# Fitting a nanobody to a monooxygenase surface

How does a binder grip a surface that is partly oily, partly charged and partly bare backbone? This site on an antibiotic biosynthesis monooxygenase from Actinomycetota combines helices, a loop and a strand. Its leucines and methionines lie beside lysines and an arginine, so a nanobody must cover hydrocarbon while leaving polar groups a partner or access to water.

Target sequence: MSKIAVLAKLTTVDGKRDDAVSAFAPMFDHVRANEAGTLVYALHKDQNDANVLWFYELYDGQDSLTAHSGSDTMKSLQLKGLLAGRPELTMLDPAAAKGLDF

Starting nanobody: QVQLQESGGGLVQAGGSLRLSCAAAGRNSVILYAGWFRQAPGKEREFVGTMFGNDGSTYYADSVKGRFIISRDNAKNTVYLQMNSLKPEDTAVYYCAALFLSLDSLPFGLYWGQGTQVTVSS

This is the structural model for those sequences.
């Protein structure tokens, strides 16, 4: 059983970072209530770039990543006008942690 | 609208090779990753492999590691699945899927192609 980690860098339109955080709130509600296989789903504001957000995500396997990505909730997110380009996604193999089970 | 179109399926003998293509057509959308899935008769759809768009990183199911290779042609906006050393167990409908961030019309999420049949005869 191979856990999958994803690190995502999102760049927002200038002045829209807090709106973007708010726009993801329904996804956090859905993950908390429905996605047992999404082990970590954490959004962070970059301290140095006011237009940058970071997601760290941990899934118990590919089926859970697929279910997360394909959810109706994700398709309902109101993101138009908030992002200033392509999110940068990096897939990672978990190696060691404190505070996470891997 | 976004359309994912698979092609390249067919009948092949065990030990043979096929190359599947997945083309994304005419969209103002950002593809964050693309992947391949398959569904054999009477079974659930299963993951085969993915490729992330920004760095080309790939991840494969254990059952296909070393035999299947995902690649891309950025000029054609196309992702490929090279399937080598095929086994009868690889017989399935193969689906392309892509995670899109739409700038205009499509909701953010994972979108699927129609599927292409691969049959591996023993």
């Amino acid at each position: 059983m191979s856990k999958i980690a994803v690190l995502a860098k999102l760049t927002t339109v200038d002045g829209k970072r807090d709106d973007a955080v708010s726009a993801f709130a329904p996804m956090f509600d859905h993950v908390r209530a429905n996605e047992a296989g999404t082990l970590v789903y954490a959004l962070h504001k970059d301290q140095n770039d006011a237009n940058v957000l970071w997601f760290y995500e941990l899934y118990d396997g590919q089926d859970s990543l697929t279910a997360h990505s394909g959810s109706d909730t994700m398709k309902s997110l109101q993101l138009k006008g908030l992002l200033a380009g392509r999110p940068e996604l990096t897939m990672l193999d978990p190696a060691a942690a404190k505070g996470l089970d891997f | 609208q976004v359309q994912l179109q698979e092609s390249g399926g067919g009948l092949v003998q065990a030990g043979g090779s096929l190359r599947l293509s997945c083309a994304a057509a005419g969209r103002n959308s950002v593809i964050l990753y693309a992947g391949w899935f398959r569904q054999a008769p009477g079974k659930e759809r299963e993951f085969v492999g993915t490729m992330f768009g920004n760095d080309g990183s790939t991840y494969y199911a254990d059952s296909v590691k070393g035999r299947f290779i995902i690649s891309r042609d950025n000029a054609k906006n196309t992702v490929y699945l090279q399937m080598n050393s095929l086994k009868p167990e690889d017989t399935a409908v193969y689906y392309c899927a892509a995670l899109f961030l739409s700038l205009d019309s499509l909701p953010f999420g994972l979108y699927w192609g129609q599927g292409t049949q691969v049959t591996v005869s023993s």

All structures and outcomes here are computed, not measured, and come from evaluating the interface of predicted complexes. Each variant is built on the current lead and compared with it. Residues are numbered sequentially along each chain, not by an antibody scheme, and mutations are always in the binder.

## L99I

L99, in the binding loop CDR3, only grazes target S69, M74 and L89. What happens when its branch moves closer to the backbone?

Result: The variant is predicted to bind more tightly and becomes the current lead. I99 settles against target S69, while binder Y33 switches its hydrogen bond from S69 to target Q62. Other contacts come and go, suggesting that isoleucine reseats the binder along the helix.

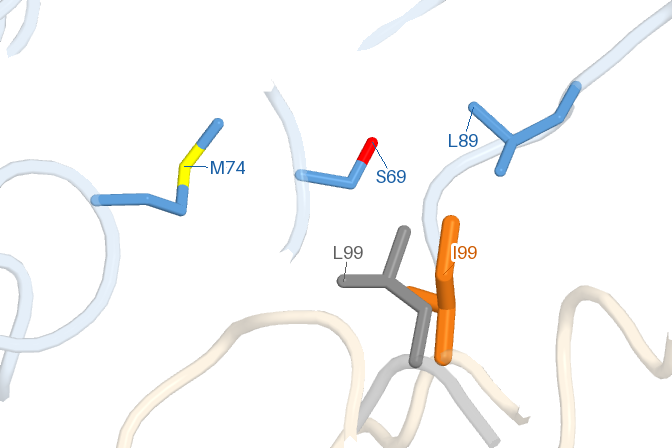
L99I near target S69, M74 and L89, with the old side chain gray, the new one orange and target residues blue. Here and below, any dashes link polar atoms that lie close in one sampled model; the text goes by what most predictions agree on, which may be fewer bonds.

## L110F

L110 in CDR3 rests on target T66 and S69, and its backbone hydrogen-bonds to S69 and K75. How does an aromatic ring fare here?

Result: It scores far below the current lead. No reliable pose emerges, so contacts cannot explain the drop.

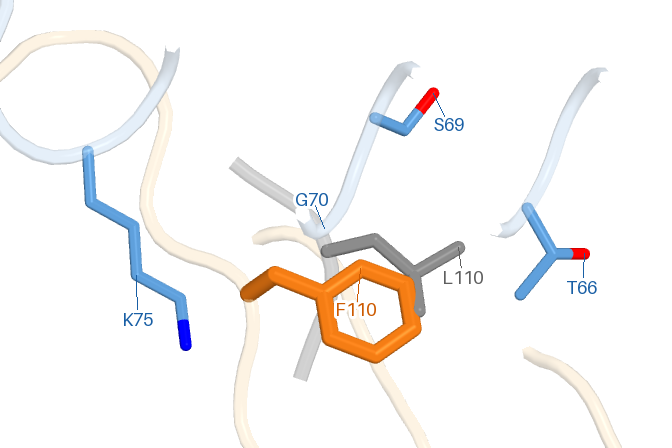
L110F with target T66, S69, G70 and K75.

## L101R

L101 in CDR3 lies against target R86. What does a long, positively charged side chain do in its place?

Result: The variant is expected to be a much weaker binder. Repulsion between the arginines is plausible, but the pose is too uncertain to confirm it.

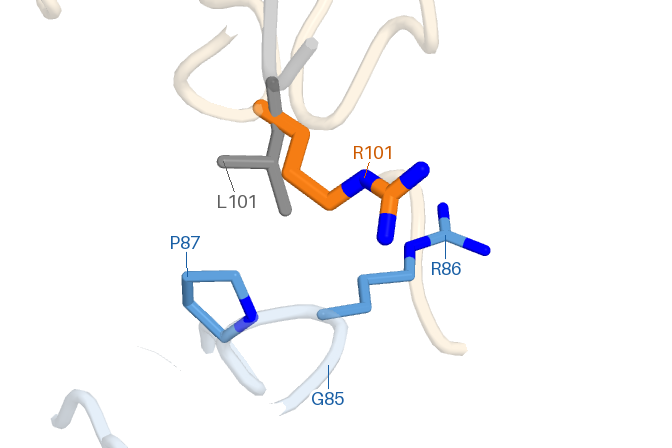
L101R laid onto the earlier design's pose, with target G85, R86 and P87.

## D55N and L101W

D55 in CDR2 has no consistent target contact, while L101 touches target R86. What follows from neutralizing one and enlarging the other?

Result: The pair is predicted to stabilize the complex, and both mutations enter the current lead. W101 spreads across target L83, G85, R86 and P87, while N55 finds no partner. The broad indole ring probably supplies the gain by covering the loop, although neither mutation is tested alone.

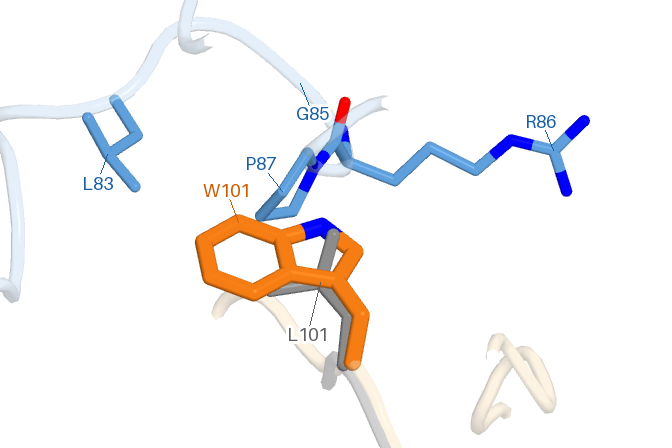
L101W with target L83, G85, R86 and P87.

## S57G

S57 in CDR2 makes no lasting contact with the target. Does removing its side chain matter?

Result: The mutation is predicted to be tolerated, scoring about level, and is not kept. Glycine also stays out of contact, and binder F52 loses its packing against target L89 and T90 at no evident net cost.

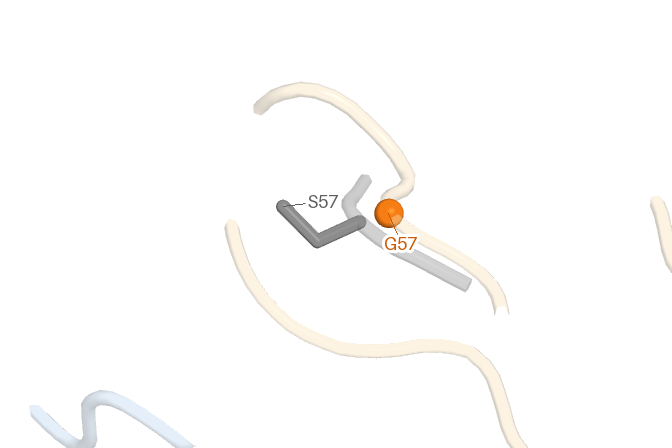
S57G, with no target residue close enough to draw.

## S29F, P107K and L110F

S29 in CDR1 has no regular partner, P107 in CDR3 leans on target K75, and L110 sits on target T66 and S69. What do two rings and a lysine bring?

Result: The variant is predicted to bind far more weakly. F29 remains unengaged, and K107 merely brushes target K75 and L77. F110 reaches target G70 but lacks leucine's backbone hydrogen bonds, and binder Y111 leaves K75. The CDR3 mutations are the likelier culprits.

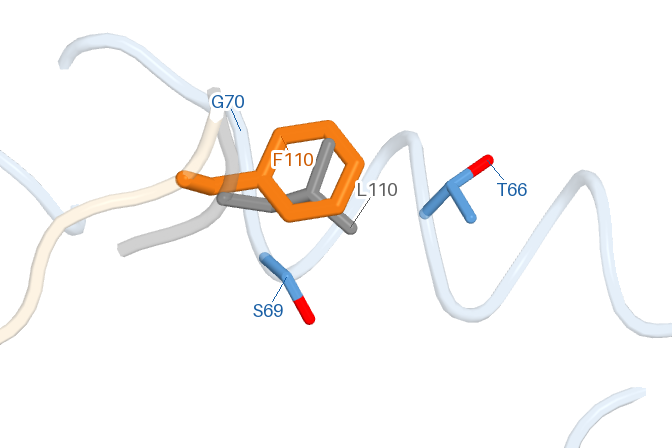
L110F with target T66, S69 and G70.

## P107K

P107 packs against target K75. What does lysine do here on its own?

Result: The variant scores below the current lead. K107 hardly reaches K75. In this loop sequence, replacing rigid proline may loosen the backbone while bringing like charges together.

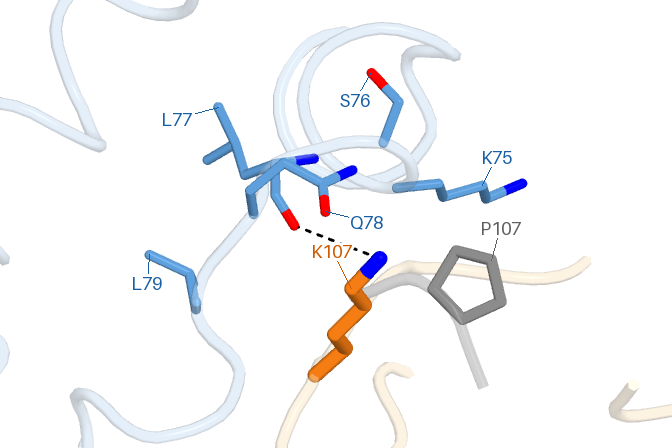
P107K with target K75 through L79, the old binder laid onto the new pose.

## G53L, P107K and L110F

G53 in CDR2 has no persistent contact, P107 touches target K75, and L110 holds target T66, S69 and K75. What if all three grow?

Result: The combination is predicted to destabilize the complex severely. Neither L53 nor K107 engages the target, and F110 meets T66, S69 and G70 without the backbone hydrogen bonds. Binder F108 gains target L79 and L83, apparently too little to offset the looser hold around K75.

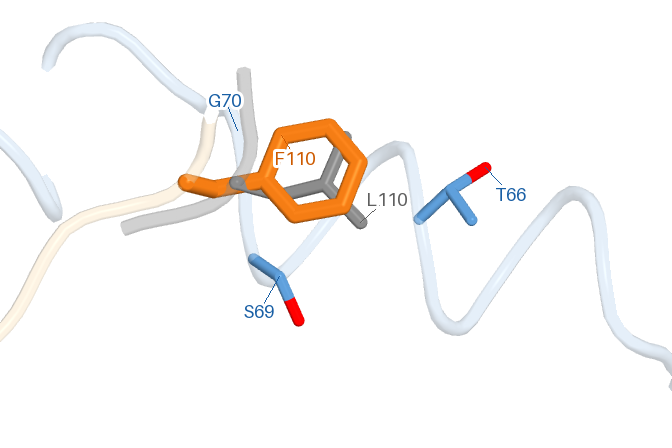
L110F beside target T66, S69 and G70.

## S57G, S105D and L106Q

Neither S57 nor the CDR3 residues S105 and L106 contact the target consistently. What do a glycine, an acid and an amide change?

Result: Predicted binding is essentially unchanged, and the current lead stays. D105 forms a salt bridge with target K80, G57 and Q106 find no partners, and binder F52 loses target L89. The salt bridge may only repay the cost of taking its charges away from water.

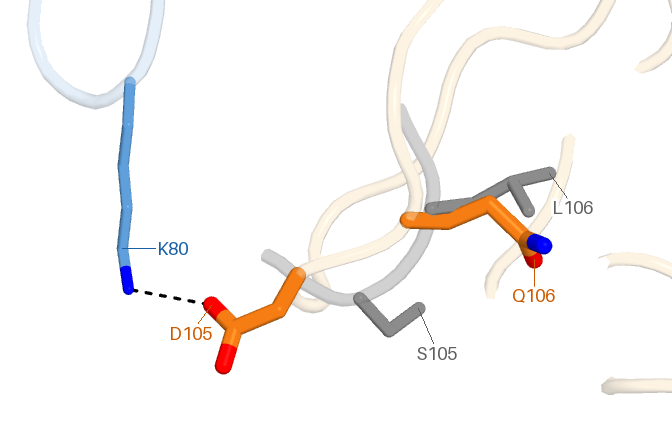
S105D and L106Q with target K80.

## Y33W, Y59W and W101N

Y33 in CDR1 hydrogen-bonds to target Q62 and touches L65 and M91. Y59 in CDR2 skims target Q62, and W101 covers the target loop around R86. What comes of redistributing aromatic bulk?

Result: This is expected to be a far weaker binder. W33 contacts target L65, T66 and M91 without the hydrogen bond, W59 reaches target S2 and I4, and N101 retains only R86. The lost bond and reduced loop coverage could both contribute.

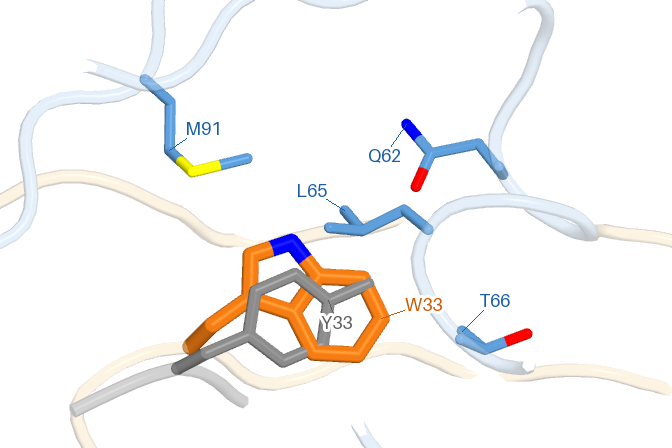
Y33W with target Q62, L65, T66 and M91.

## L110F alongside N55 and W101

L110 still packs against target T66 and S69, with backbone bonds to S69 and K75. How does phenylalanine alone behave in the updated lead?

Result: It is predicted to be highly damaging. F110 keeps both bonds and adds target G70, while binder F37 loses target Q62. Broken hydrogen bonds therefore cannot be the general explanation. The rigid ring may fit poorly against the helix and disturb its neighbours, though the contacts do not account for so large a drop.

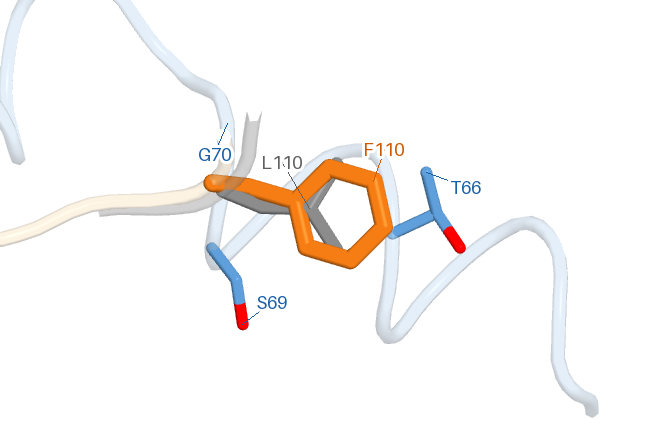
L110F and target residues T66, S69 and G70.

## V30S and P107K

V30 in CDR1 rests against target R86, and P107 against target K75. How do polar replacements fare?

Result: The variant is predicted to bind more weakly. S30 still touches R86, but K107 has no stable contact. Binder I31 gains a backbone hydrogen bond to R86, and binder L106 meets target K80. Given its effect alone, P107K probably explains the decline.

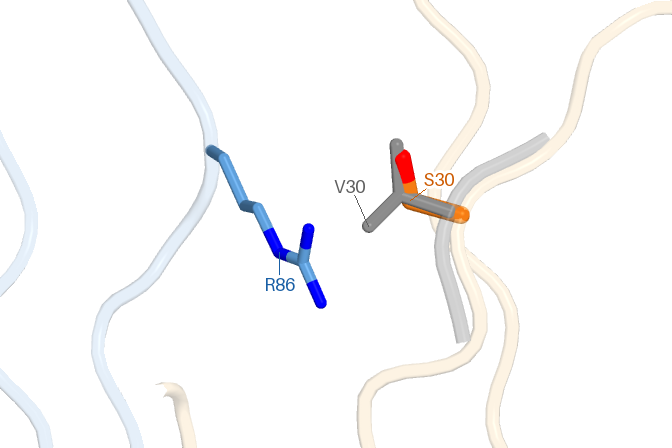
V30S with target R86.

## A34V

A34 in CDR1 has no sustained contact with the target. Does extra bulk register?

Result: The variant scores about the same as the current lead and is not adopted. V34 likewise lacks a target partner, which probably explains the indifference.

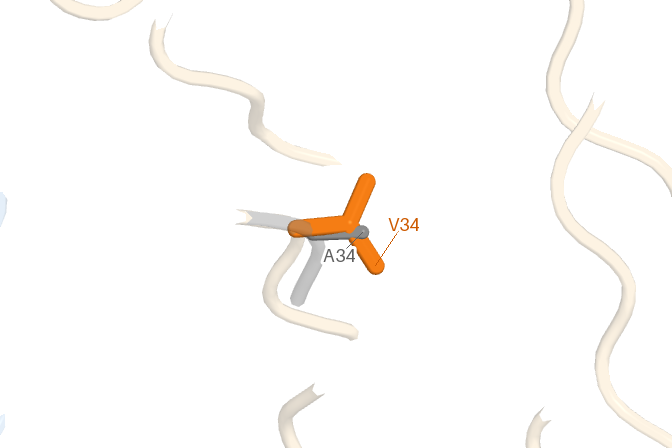
A34V, with no target residue near enough to show.

## L106Q, P107K and F108I

L106 has no regular partner, P107 touches target K75, and F108 lies on target M74 and P87. What happens when this whole CDR3 stretch changes?

Result: The combination is predicted to be advantageous, and all three mutations join the current lead. Q106 nestles against target L79, K80 and L83 and hydrogen-bonds to the backbone of G81, L82 and L83. K107 bonds to the backbone of target K75, and I108 contacts target M74 and L79. Elsewhere, binder I31 and N54 engage target R86.

Earlier, Q106 finds no partner and P107K alone scores lower. Perhaps the smaller residue at 108 lets the loop resettle so that both polar side chains reach target backbone, but no single mutation can take the credit.

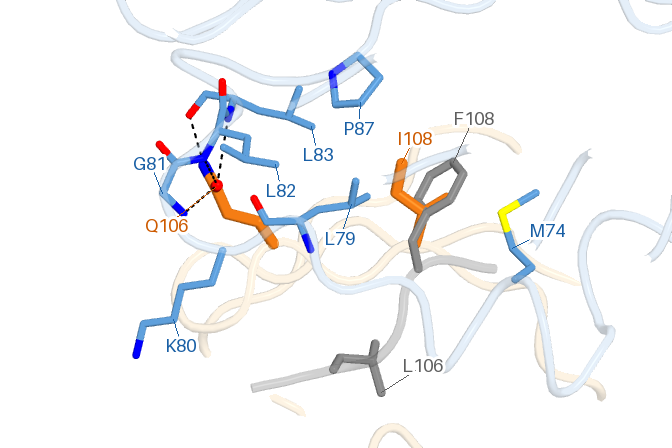
L106Q and F108I with target M74, L79 through L83 and P87, the old binder laid onto the new pose.

## S29F and L110F

S29 remains without a partner, and L110 keeps its hold on target T66, S69 and K75. How does the remodelled binder take two phenylalanines?

Result: It scores far below the current lead. F29 adds no contact, and F110 touches T66 and S69 without the backbone bonds. Binder F37 loses target T66, and binder I31 and N54 lose target R86, suggesting a disturbance across the interface.

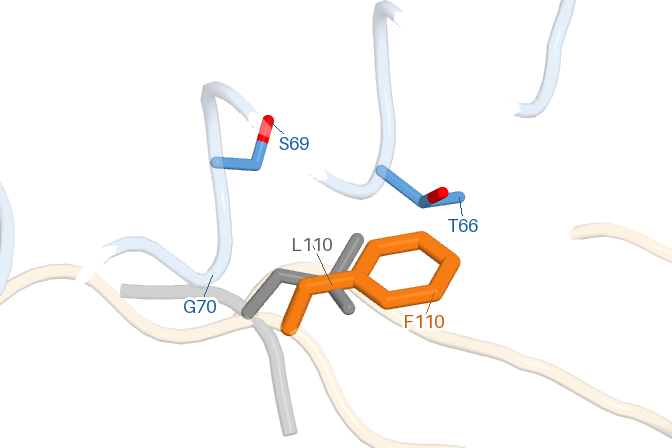
L110F near target T66, S69 and G70.

## S57G, I108F and L110F

S57 is unengaged, I108 touches target M74 and L79, and L110 lies along target T66 and S69. What if glycine accompanies rings at both CDR3 positions?

Result: The variant is predicted to bind much more weakly. G57 stays free, and F108 adds target F24 and P87. F110 adds target G70 but gives up the backbone bonds, and binder F37, I31 and N54 again shed contacts. L110F could account for the decline, leaving the effect of I108F unresolved.

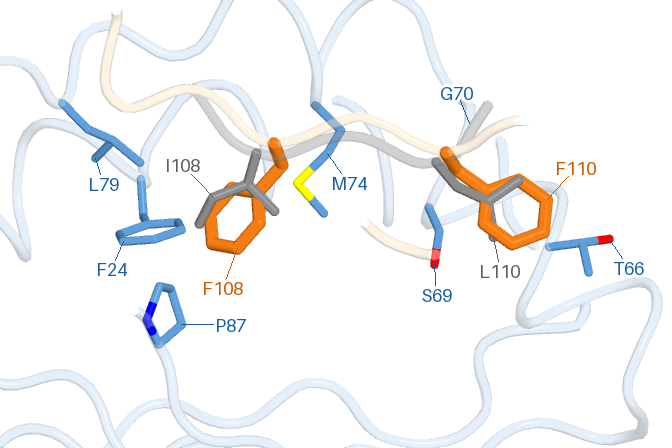
I108F and L110F with target F24, T66, S69, G70, M74, L79 and P87.

## V30S, I108F and L110F

V30 meets target R86, I108 meets target M74 and L79, and L110 meets target T66 and S69. How do the same rings fare with serine at 30?

Result: These mutations are predicted to destabilize the complex greatly. S30 keeps R86 and F108 adds target P87, but F110 lacks the backbone bonds. Binder F37, W101 and Q106 lose links to target T66, G85 and L82, respectively. L110F is again the main suspect.

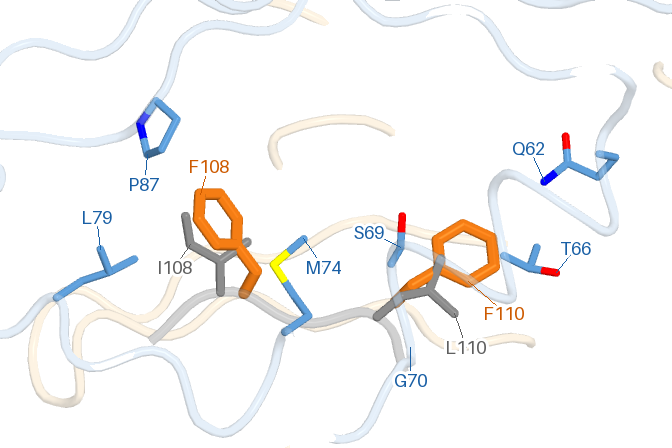
L110F and I108F with target Q62, T66, S69, G70, M74, L79 and P87.

## L99I, D55N, L101W, L106Q, P107K and F108I together

The best design carries these six mutations. It is predicted to bind far more tightly than the starting nanobody, and its interface is modelled with confidence.

Final sequence: QVQLQESGGGLVQAGGSLRLSCAAAGRNSVILYAGWFRQAPGKEREFVGTMFGNNGSTYYADSVKGRFIISRDNAKNTVYLQMNSLKPEDTAVYYCAAIFWSLDSQKIGLYWGQGTQVTVSS

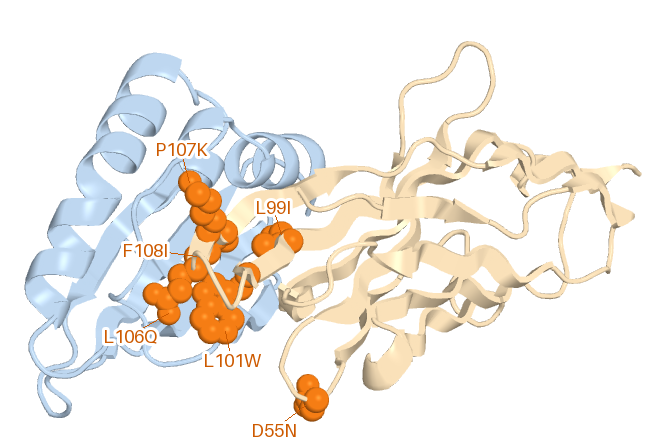
The whole final complex, with the target pale blue, the binder pale orange and side chains that differ from the start as orange spheres.

## What does this target want from a binder?

Along the target helix bearing T66 and S69, the predictions favor branched aliphatic side chains: isoleucine at binder position 99 and leucine at 110. Binder Y33 hydrogen-bonds to target Q62, while framework residues F37, F47 and W112 cover the helix and binder R45 pairs with target D63.

Over the target loop from L83 to P87, they favor a broad aromatic at 101, with binder V30, I31, L32 and N54 gathered around target R86. Binder L32 and F52 cover the adjoining strand. From target M74 to L83, they favor Q106, K107 and I108 as a set, two polar side chains bonding to backbone beside a compact hydrophobic one.

The predictions argue against phenylalanine at 110, arginine at 101, lysine at 107 without its accompanying neighbours, and replacing Y33, Y59 and W101 together as tried here. Small changes at 34 and 57 make little difference, and an added salt bridge or wider packing does not by itself ensure tighter predicted binding.